# Fitting a nanobody to YecH, mutation by mutation

How does a binder grip a surface where small alanines and aromatic rings sit among charged side chains and exposed backbone? Nonpolar patches reward burial, while polar groups need new partners to replace the water they lose. This site on YecH, an uncharacterized Escherichia coli protein, posed both problems to a nanobody.

Target sequence: MDSIHGHEVLNMMIESGEQYTHASLEAAIKARFGEQARFHTCSAEGMTAGELVAFLAAKGKFIPSKDGFSTDQSKICRH

Starting nanobody: EVQLVESGGGLVQAGGSLRLSCAASGFGVIILLTDWYRQAPGKQRVVVASIFDTGKILYSNSVKGRFTISRDNAKNTVYLQMNSLKPEDTAVYYCAANAVDIVTGLLSYYWGQGTQVTVSS

Computed backbone of the complex, before any changes:
Amino acid sequence: MDSIHGHEVLNMMIESGEQYTHASLEAAIKARFGEQARFHTCSAEGMTAGELVAFLAAKGKFIPSKDGFSTDQSKICRH
Amino acid sequence: EVQLVESGGGLVQAGGSLRLSCAASGFGVIILLTDWYRQAPGKQRVVVASIFDTGKILYSNSVKGRFTISRDNAKNTVYLQMNSLKPEDTAVYYCAANAVDIVTGLLSYYWGQGTQVTVSS
Repeated sequence: MDSIHGHEVLNMMIESGEQYTHASLEAAIKARFGEQARFHTCSAEGMTAGELVAFLAAKGKFIPSKDGFSTDQSKICRH
Repeated sequence: EVQLVESGGGLVQAGGSLRLSCAASGFGVIILLTDWYRQAPGKQRVVVASIFDTGKILYSNSVKGRFTISRDNAKNTVYLQMNSLKPEDTAVYYCAANAVDIVTGLLSYYWGQGTQVTVSS
């Protein structure tokens, strides 16, 4: 099983407590899961780290601030 | 700031075709993902097709094989070619885009105003 569920990335963000930019989150994902990792969600498969970040943002999974974005537990369990 | 303008909607008979366009304008951002959503009367808005800046494409099962998303980078326009249209495809179609600010690296999501597609029997 080579694909990582997008929830794993949301959990990583919660654990770190950091604010991210697009570039810093992509880098953190690659550092944690590998440069060549692929990601899936319930509705999408085969995404790179950068594609996953764009996808999760489009699904409203991030909480913006002036310094970046984060997430919280409410974004993981949406039924 | 980004503006998205949809066009190409209209009335068409079942089995027919339409092509929707989503023209993007604005400065200082890179568009990473463009989505087409639709909202049928009394229903929630749902995504039907997506195209990433990488060229990766996603379709919902309800439109797979009938709809084709594409992009013309020179015109900053994303298209949705809709073939074999059915009455259940009747909806307002919205484009939406996820873009990154080239200075701050922050992500924003933008919506168009929508275009009506009506498929008659």

All structures and binding outcomes here were computed rather than measured. Numbering runs sequentially along each chain, not by an antibody scheme. Each round mutated the best design so far, called the parent sequence, mostly in its binding loops, CDR1 to CDR3.

## Round 1: D35L

The predicted effect of D35L was weaker binding. In CDR1, Asp35 had only grazed the target's Ala58, whereas leucine packed against it. The binder's Tyr37 and Asn98 gained contacts too, but its Tyr109 and Leu106 lost theirs with target Ala58 and Gly68, perhaps a poor trade.

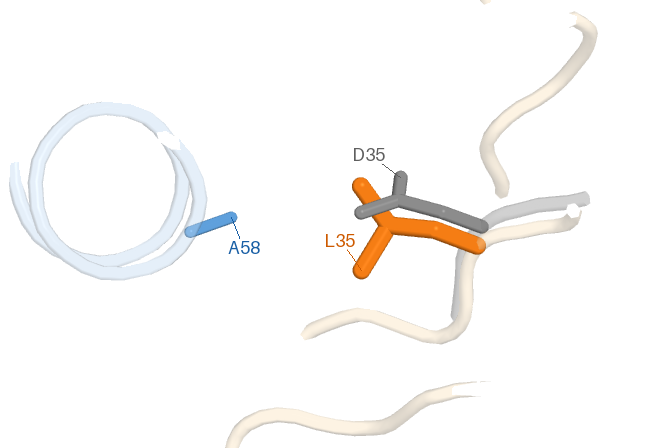
D35L beside target Ala58, with the old side chain gray, the new one orange and the target blue. In every panel, a dashed line is a polar contact in that particular model; the description keeps to bonds found in a majority of the models.

## Round 2: L33Y/N98D

The modelled affinity of L33Y/N98D trailed that of the parent sequence. Leu33 in CDR1 had packed against target Ala54, and Asn98 in CDR3 had hydrogen-bonded to its backbone. The nanobody now sat differently, with Tyr33 reaching target Thr21 and the His22 backbone, and Asp98 brushing target Phe69. Either the added bulk or the new charge may have unsettled the original pose.

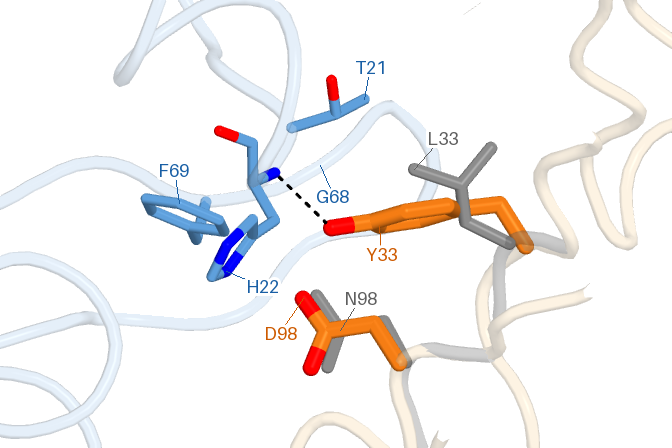
L33Y/N98D near target Thr21, His22 and Phe69, with the old binder overlaid on the new pose.

## Round 3: F52Y/N98M/G105Q

The sequence containing F52Y/N98M/G105Q was predicted to bind about as tightly as before, and was not kept. In CDR3, Met98 traded a hydrogen bond for packing against target Ala54, Ala57 and Ala58, while Gln105 added contacts around target His22. In CDR2, however, Tyr52 and Leu58 both lost touch with target Phe55. Gains and losses may have cancelled.

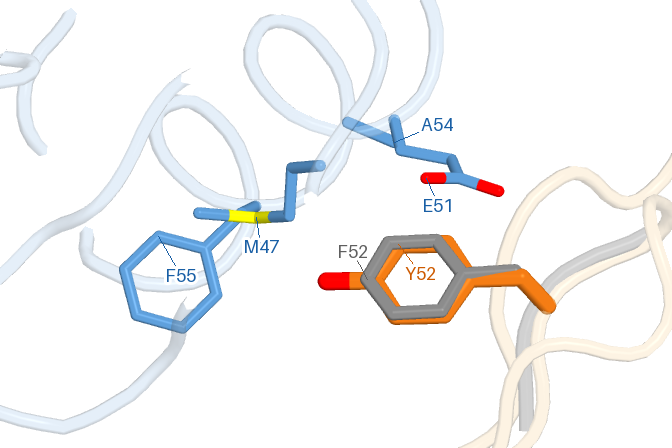
F52Y with target Met47, Glu51, Ala54 and Phe55.

## Round 4: I57L/Y109K

The expected result of I57L/Y109K was stronger binding, and this became the parent sequence. Position 57 in CDR2 made no lasting target contact with either side chain. In CDR3, Tyr109 had rested against target Ala58, whereas Lys109 hydrogen-bonded to its backbone. The binder's Asn98 also shifted from target Ala54 to Ala58.

A flexible, positively charged lysine suits exposed carbonyls near a helix end. That makes Y109K the likelier contributor, although neither mutation was tested alone.

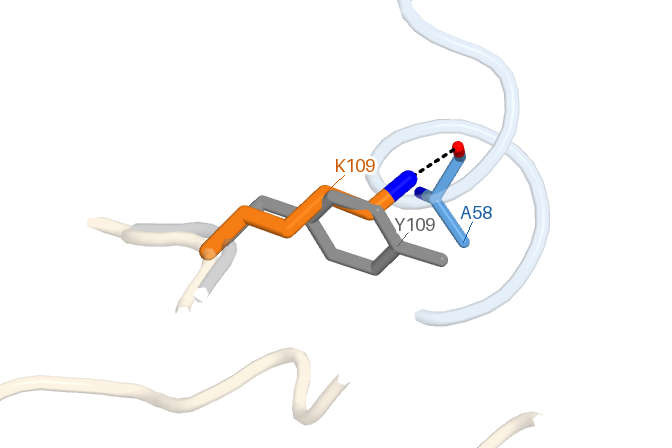
Y109K beside target Ala58.

## Round 5: L58N/G105H/L106Y

The computed affinity of L58N/G105H/L106Y fell far below the parent's. In CDR3, His105 kept glycine's backbone bond to target His22, and Tyr106 reached beyond target Gly68 to Thr21, Lys66 and Asp67. In CDR2, Asn58 bonded to the backbone of target Ser43 but gave up leucine's packing against target Phe55. Losing that nonpolar contact may have outweighed the additions, though the cause was not isolated.

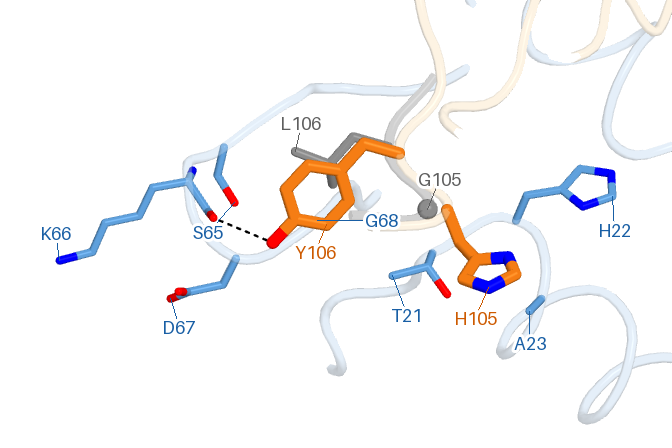
G105H/L106Y with target Thr21, His22, Lys66, Asp67 and Gly68.

## Round 6: I30T

With I30T, the modelled nanobody bound with essentially unchanged tightness, so the parent stayed. Neither side chain at this CDR1 position held a steady target contact, which probably explains the indifference.

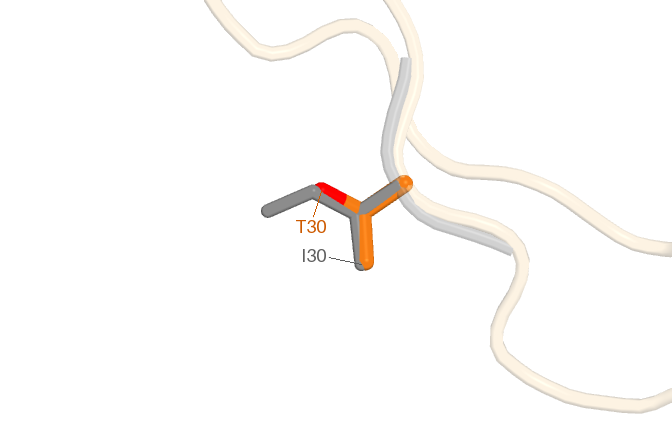
I30T, with no target residue near enough to draw.

## Round 7: K56L/L57I/N98Q

K56L/L57I/N98Q was predicted to weaken binding. Lys56 in CDR2 had hydrogen-bonded to the backbone of target Glu45 and lain against Met47 and Glu51, but leucine kept only the Glu51 contact. The binder's Ile57 stayed off the interface, while Gln98 reached target Ala57 and the Ala58 backbone. The lost lysine contacts were a plausible cause.

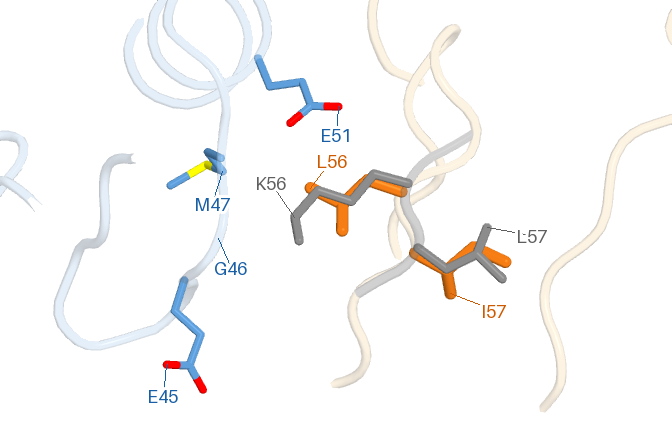
K56L/L57I with target Glu45, Gly46, Met47 and Glu51.

## Round 8: F52K/N98W

The expected affinity of F52K/N98W lagged far behind the parent's. The binder's Phe52 had covered target Glu51 and Phe55, and its Asn98 had touched target Ala58. The mutant could not be placed reliably, so buried charge from lysine and crowding from tryptophan remain guesses.

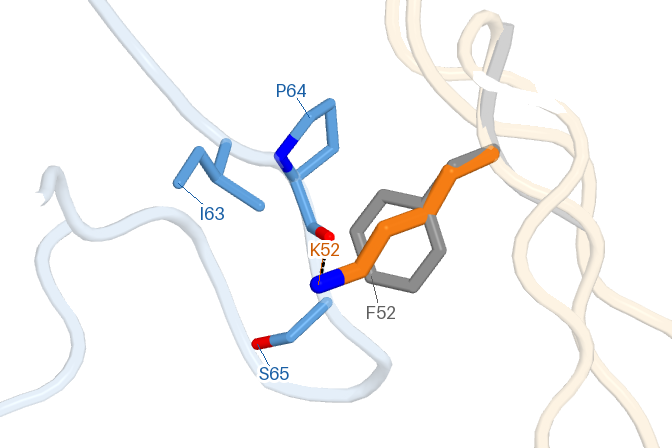
F52K near target Ile63, Pro64 and Ser65, with the old binder overlaid on the new pose.

## Round 9: K56L

The sequence carrying K56L alone was predicted to bind more loosely. Leucine again kept target Glu51 but lost Met47 and the Glu45 backbone bond. Lysine seemed to suit this spot because its hydrocarbon stem can pack while its amine donates a hydrogen bond in acidic surroundings.

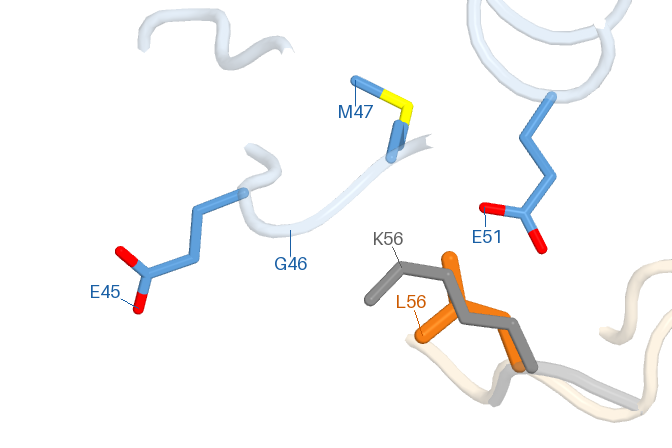
K56L with target Glu45, Met47 and Glu51.

## Round 10: T54S/K56L/N98I

The computed effect of T54S/K56L/N98I was stronger binding, and all three were carried forward. In CDR2, Ser54 preserved threonine's hydrogen bond and packing with target Glu51, while Leu56 shed the same contacts as before. In CDR3, Ile98 covered target Ala57 as well as Ala58.

Because K56L alone had been unfavorable, the gain presumably came from T54S, N98I or both. Isoleucine is a natural match for alanine methyl groups, but its share was not separated from serine's.

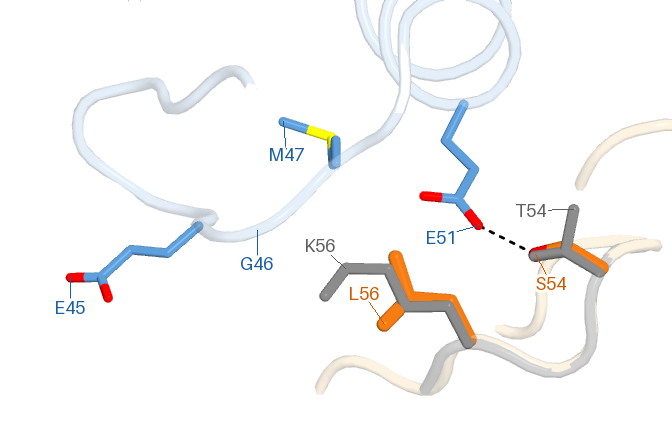
T54S/K56L with target Glu45, Met47 and Glu51.

## Round 11: S54K

The predicted affinity of S54K roughly equalled the parent's, and serine stayed. Lysine lost the hydrogen bond to target Glu51 and scarcely reached it, despite their opposite charges. New packing by the binder's Phe52 and Ile98, against target Met47 and Ala54 respectively, may have compensated.

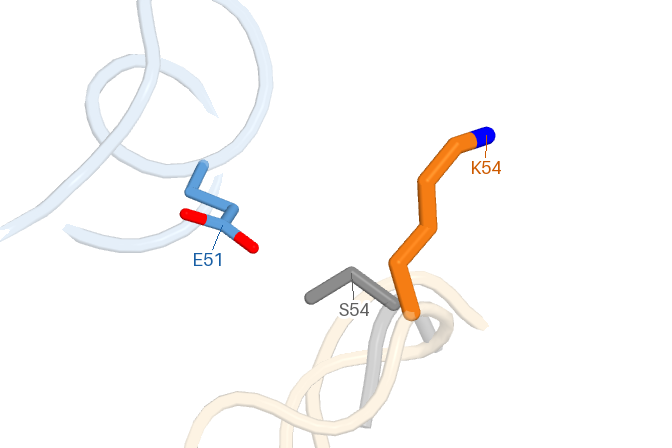
S54K beside target Glu51.

## Round 12: V100Y

The V100Y sequence was expected to bind about as tightly as its parent, and was not adopted. Valine and tyrosine at this CDR3 position both leaned on target His22, so the larger ring apparently added little.

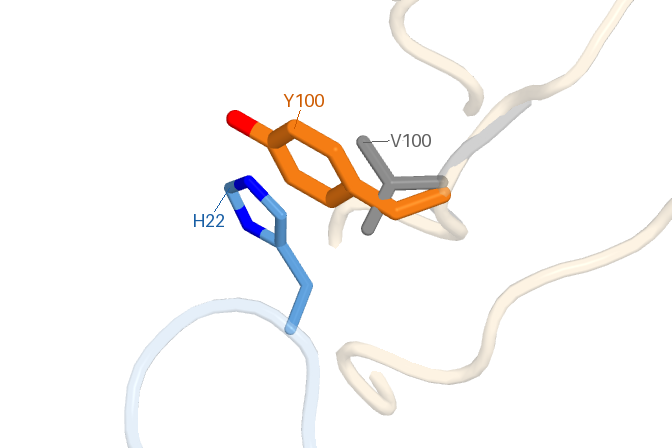
V100Y beside target His22.

## Round 13: I98T

I98T left predicted binding neither clearly stronger nor weaker, and isoleucine remained. Threonine only skimmed target Ala54, Ala57 and Ala58, while the binder's Leu107 picked up Ala57. Close packing from position 98 thus looked dispensable, perhaps because another residue could help cover the patch.

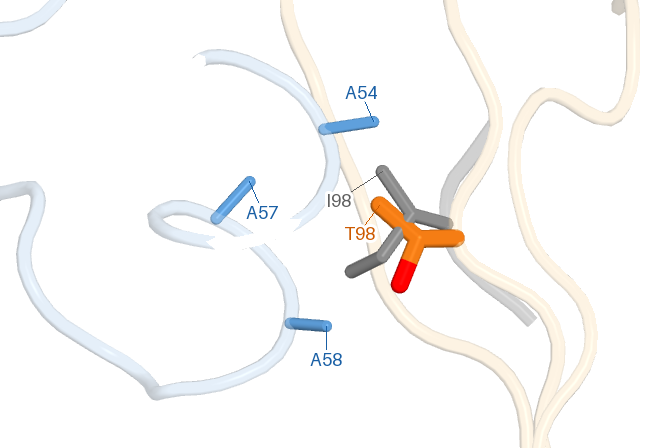
I98T with target Ala54, Ala57 and Ala58.

## Round 14: F52L/L56Y/T104L

The modelled affinity of F52L/L56Y/T104L fell short of the parent's. The binder's Tyr56 recovered target Met47 and the Glu45 backbone bond, and position 104 in CDR3 still only brushed target Thr21. Leu52, however, lost phenylalanine's contact with target Phe55. That missing aromatic pairing was a reasonable suspect, though not a proven one.

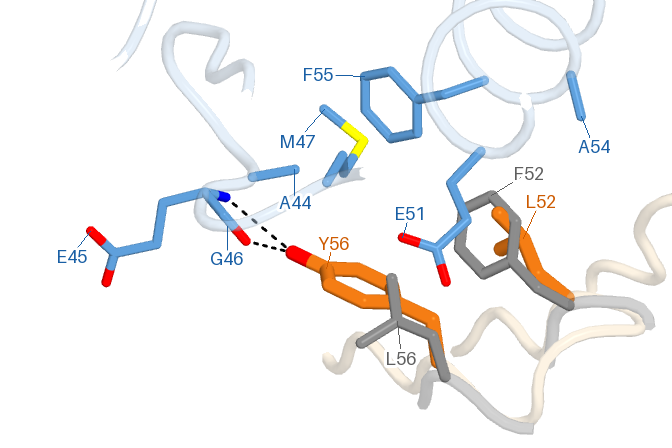
F52L/L56Y with target Glu45, Met47, Glu51 and Phe55.

## Round 15: L32N/F52N

The sequence containing L32N/F52N was predicted to bind far more loosely. Leu32 in CDR1 had packed against target His22 and Ala54, and Phe52 in CDR2 against target Glu51 and Phe55. No dependable arrangement emerged with the asparagines, possibly because they removed too much nonpolar surface.

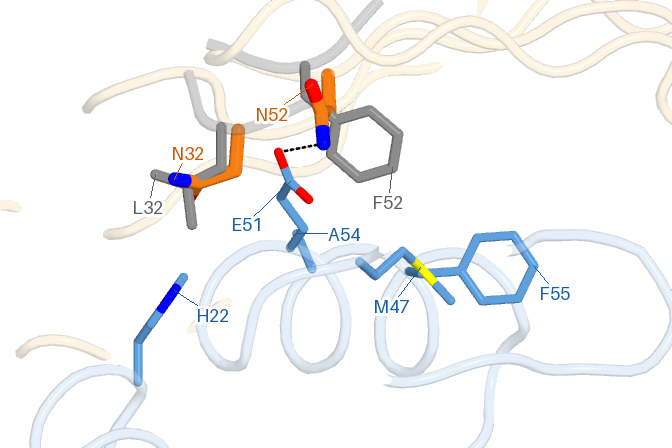
L32N/F52N with target His22, Glu51, Ala54 and Phe55.

## Round 16: L56K

The predicted effect of L56K was slightly stronger binding, and it was kept. The restored lysine regained target Met47 and the Glu45 backbone bond, mirroring round 9. The binder's Ser54 stopped packing against target Glu51 but retained its hydrogen bond.

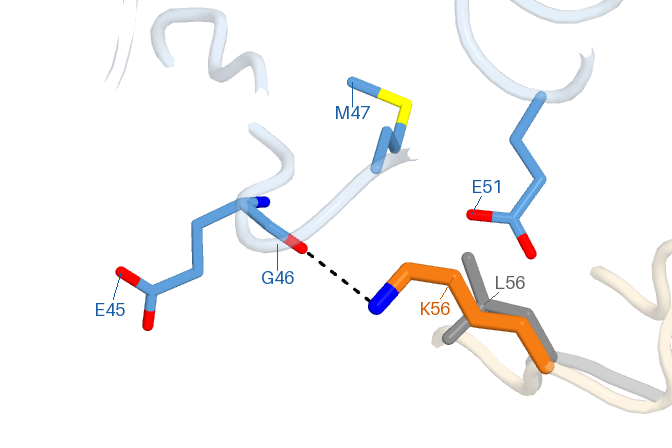
L56K with target Glu45, Gly46, Met47 and Glu51.

## What YecH wants from a binder

The best design carried T54S/I57L/N98I/Y109K: EVQLVESGGGLVQAGGSLRLSCAASGFGVIILLTDWYRQAPGKQRVVVASIFDSGKLLYSNSVKGRFTISRDNAKNTVYLQMNSLKPEDTAVYYCAAIAVDIVTGLLSKYWGQGTQVTVSS

Its predicted binding was far better than the starting nanobody's, and its interface was modelled with confidence.

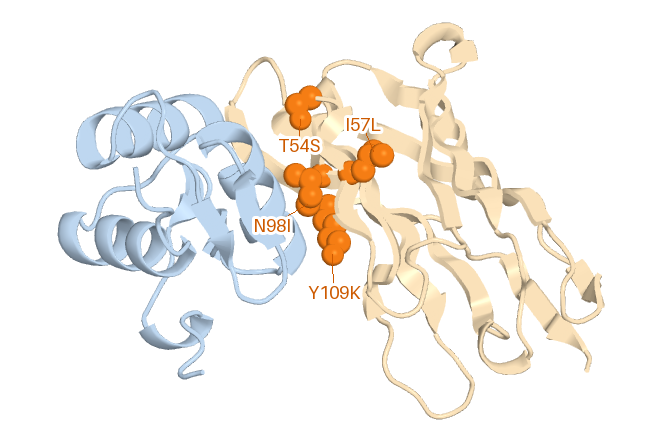
The final complex, with the target pale blue, the binder pale orange and the mutated side chains as orange spheres.

The predictions favored a nonpolar center, with the binder's Phe52 and Leu58 against target Phe55, and its Leu32, Leu33 and Ile98 over the target's alanine-rich helix. Threonine served about as well at position 98. Nearby, the binder's Val100 and Leu107 packed around target His22, while Gly105 bonded to it backbone to backbone.

Around that center, they favored hydrogen-bond donors on the binder: Lys56 for the target's Glu45 backbone, Lys109 for its Ala58 backbone and, less strictly, Ser54 for its Glu51. Of these, only Lys56 was shown to help by single mutations.

The predictions argued against leucine at binder positions 35 and 56, and against combinations that put lysine or asparagine in place of Phe52. No variant that gave up a contact with target Phe55 improved predicted binding, whatever it gained elsewhere.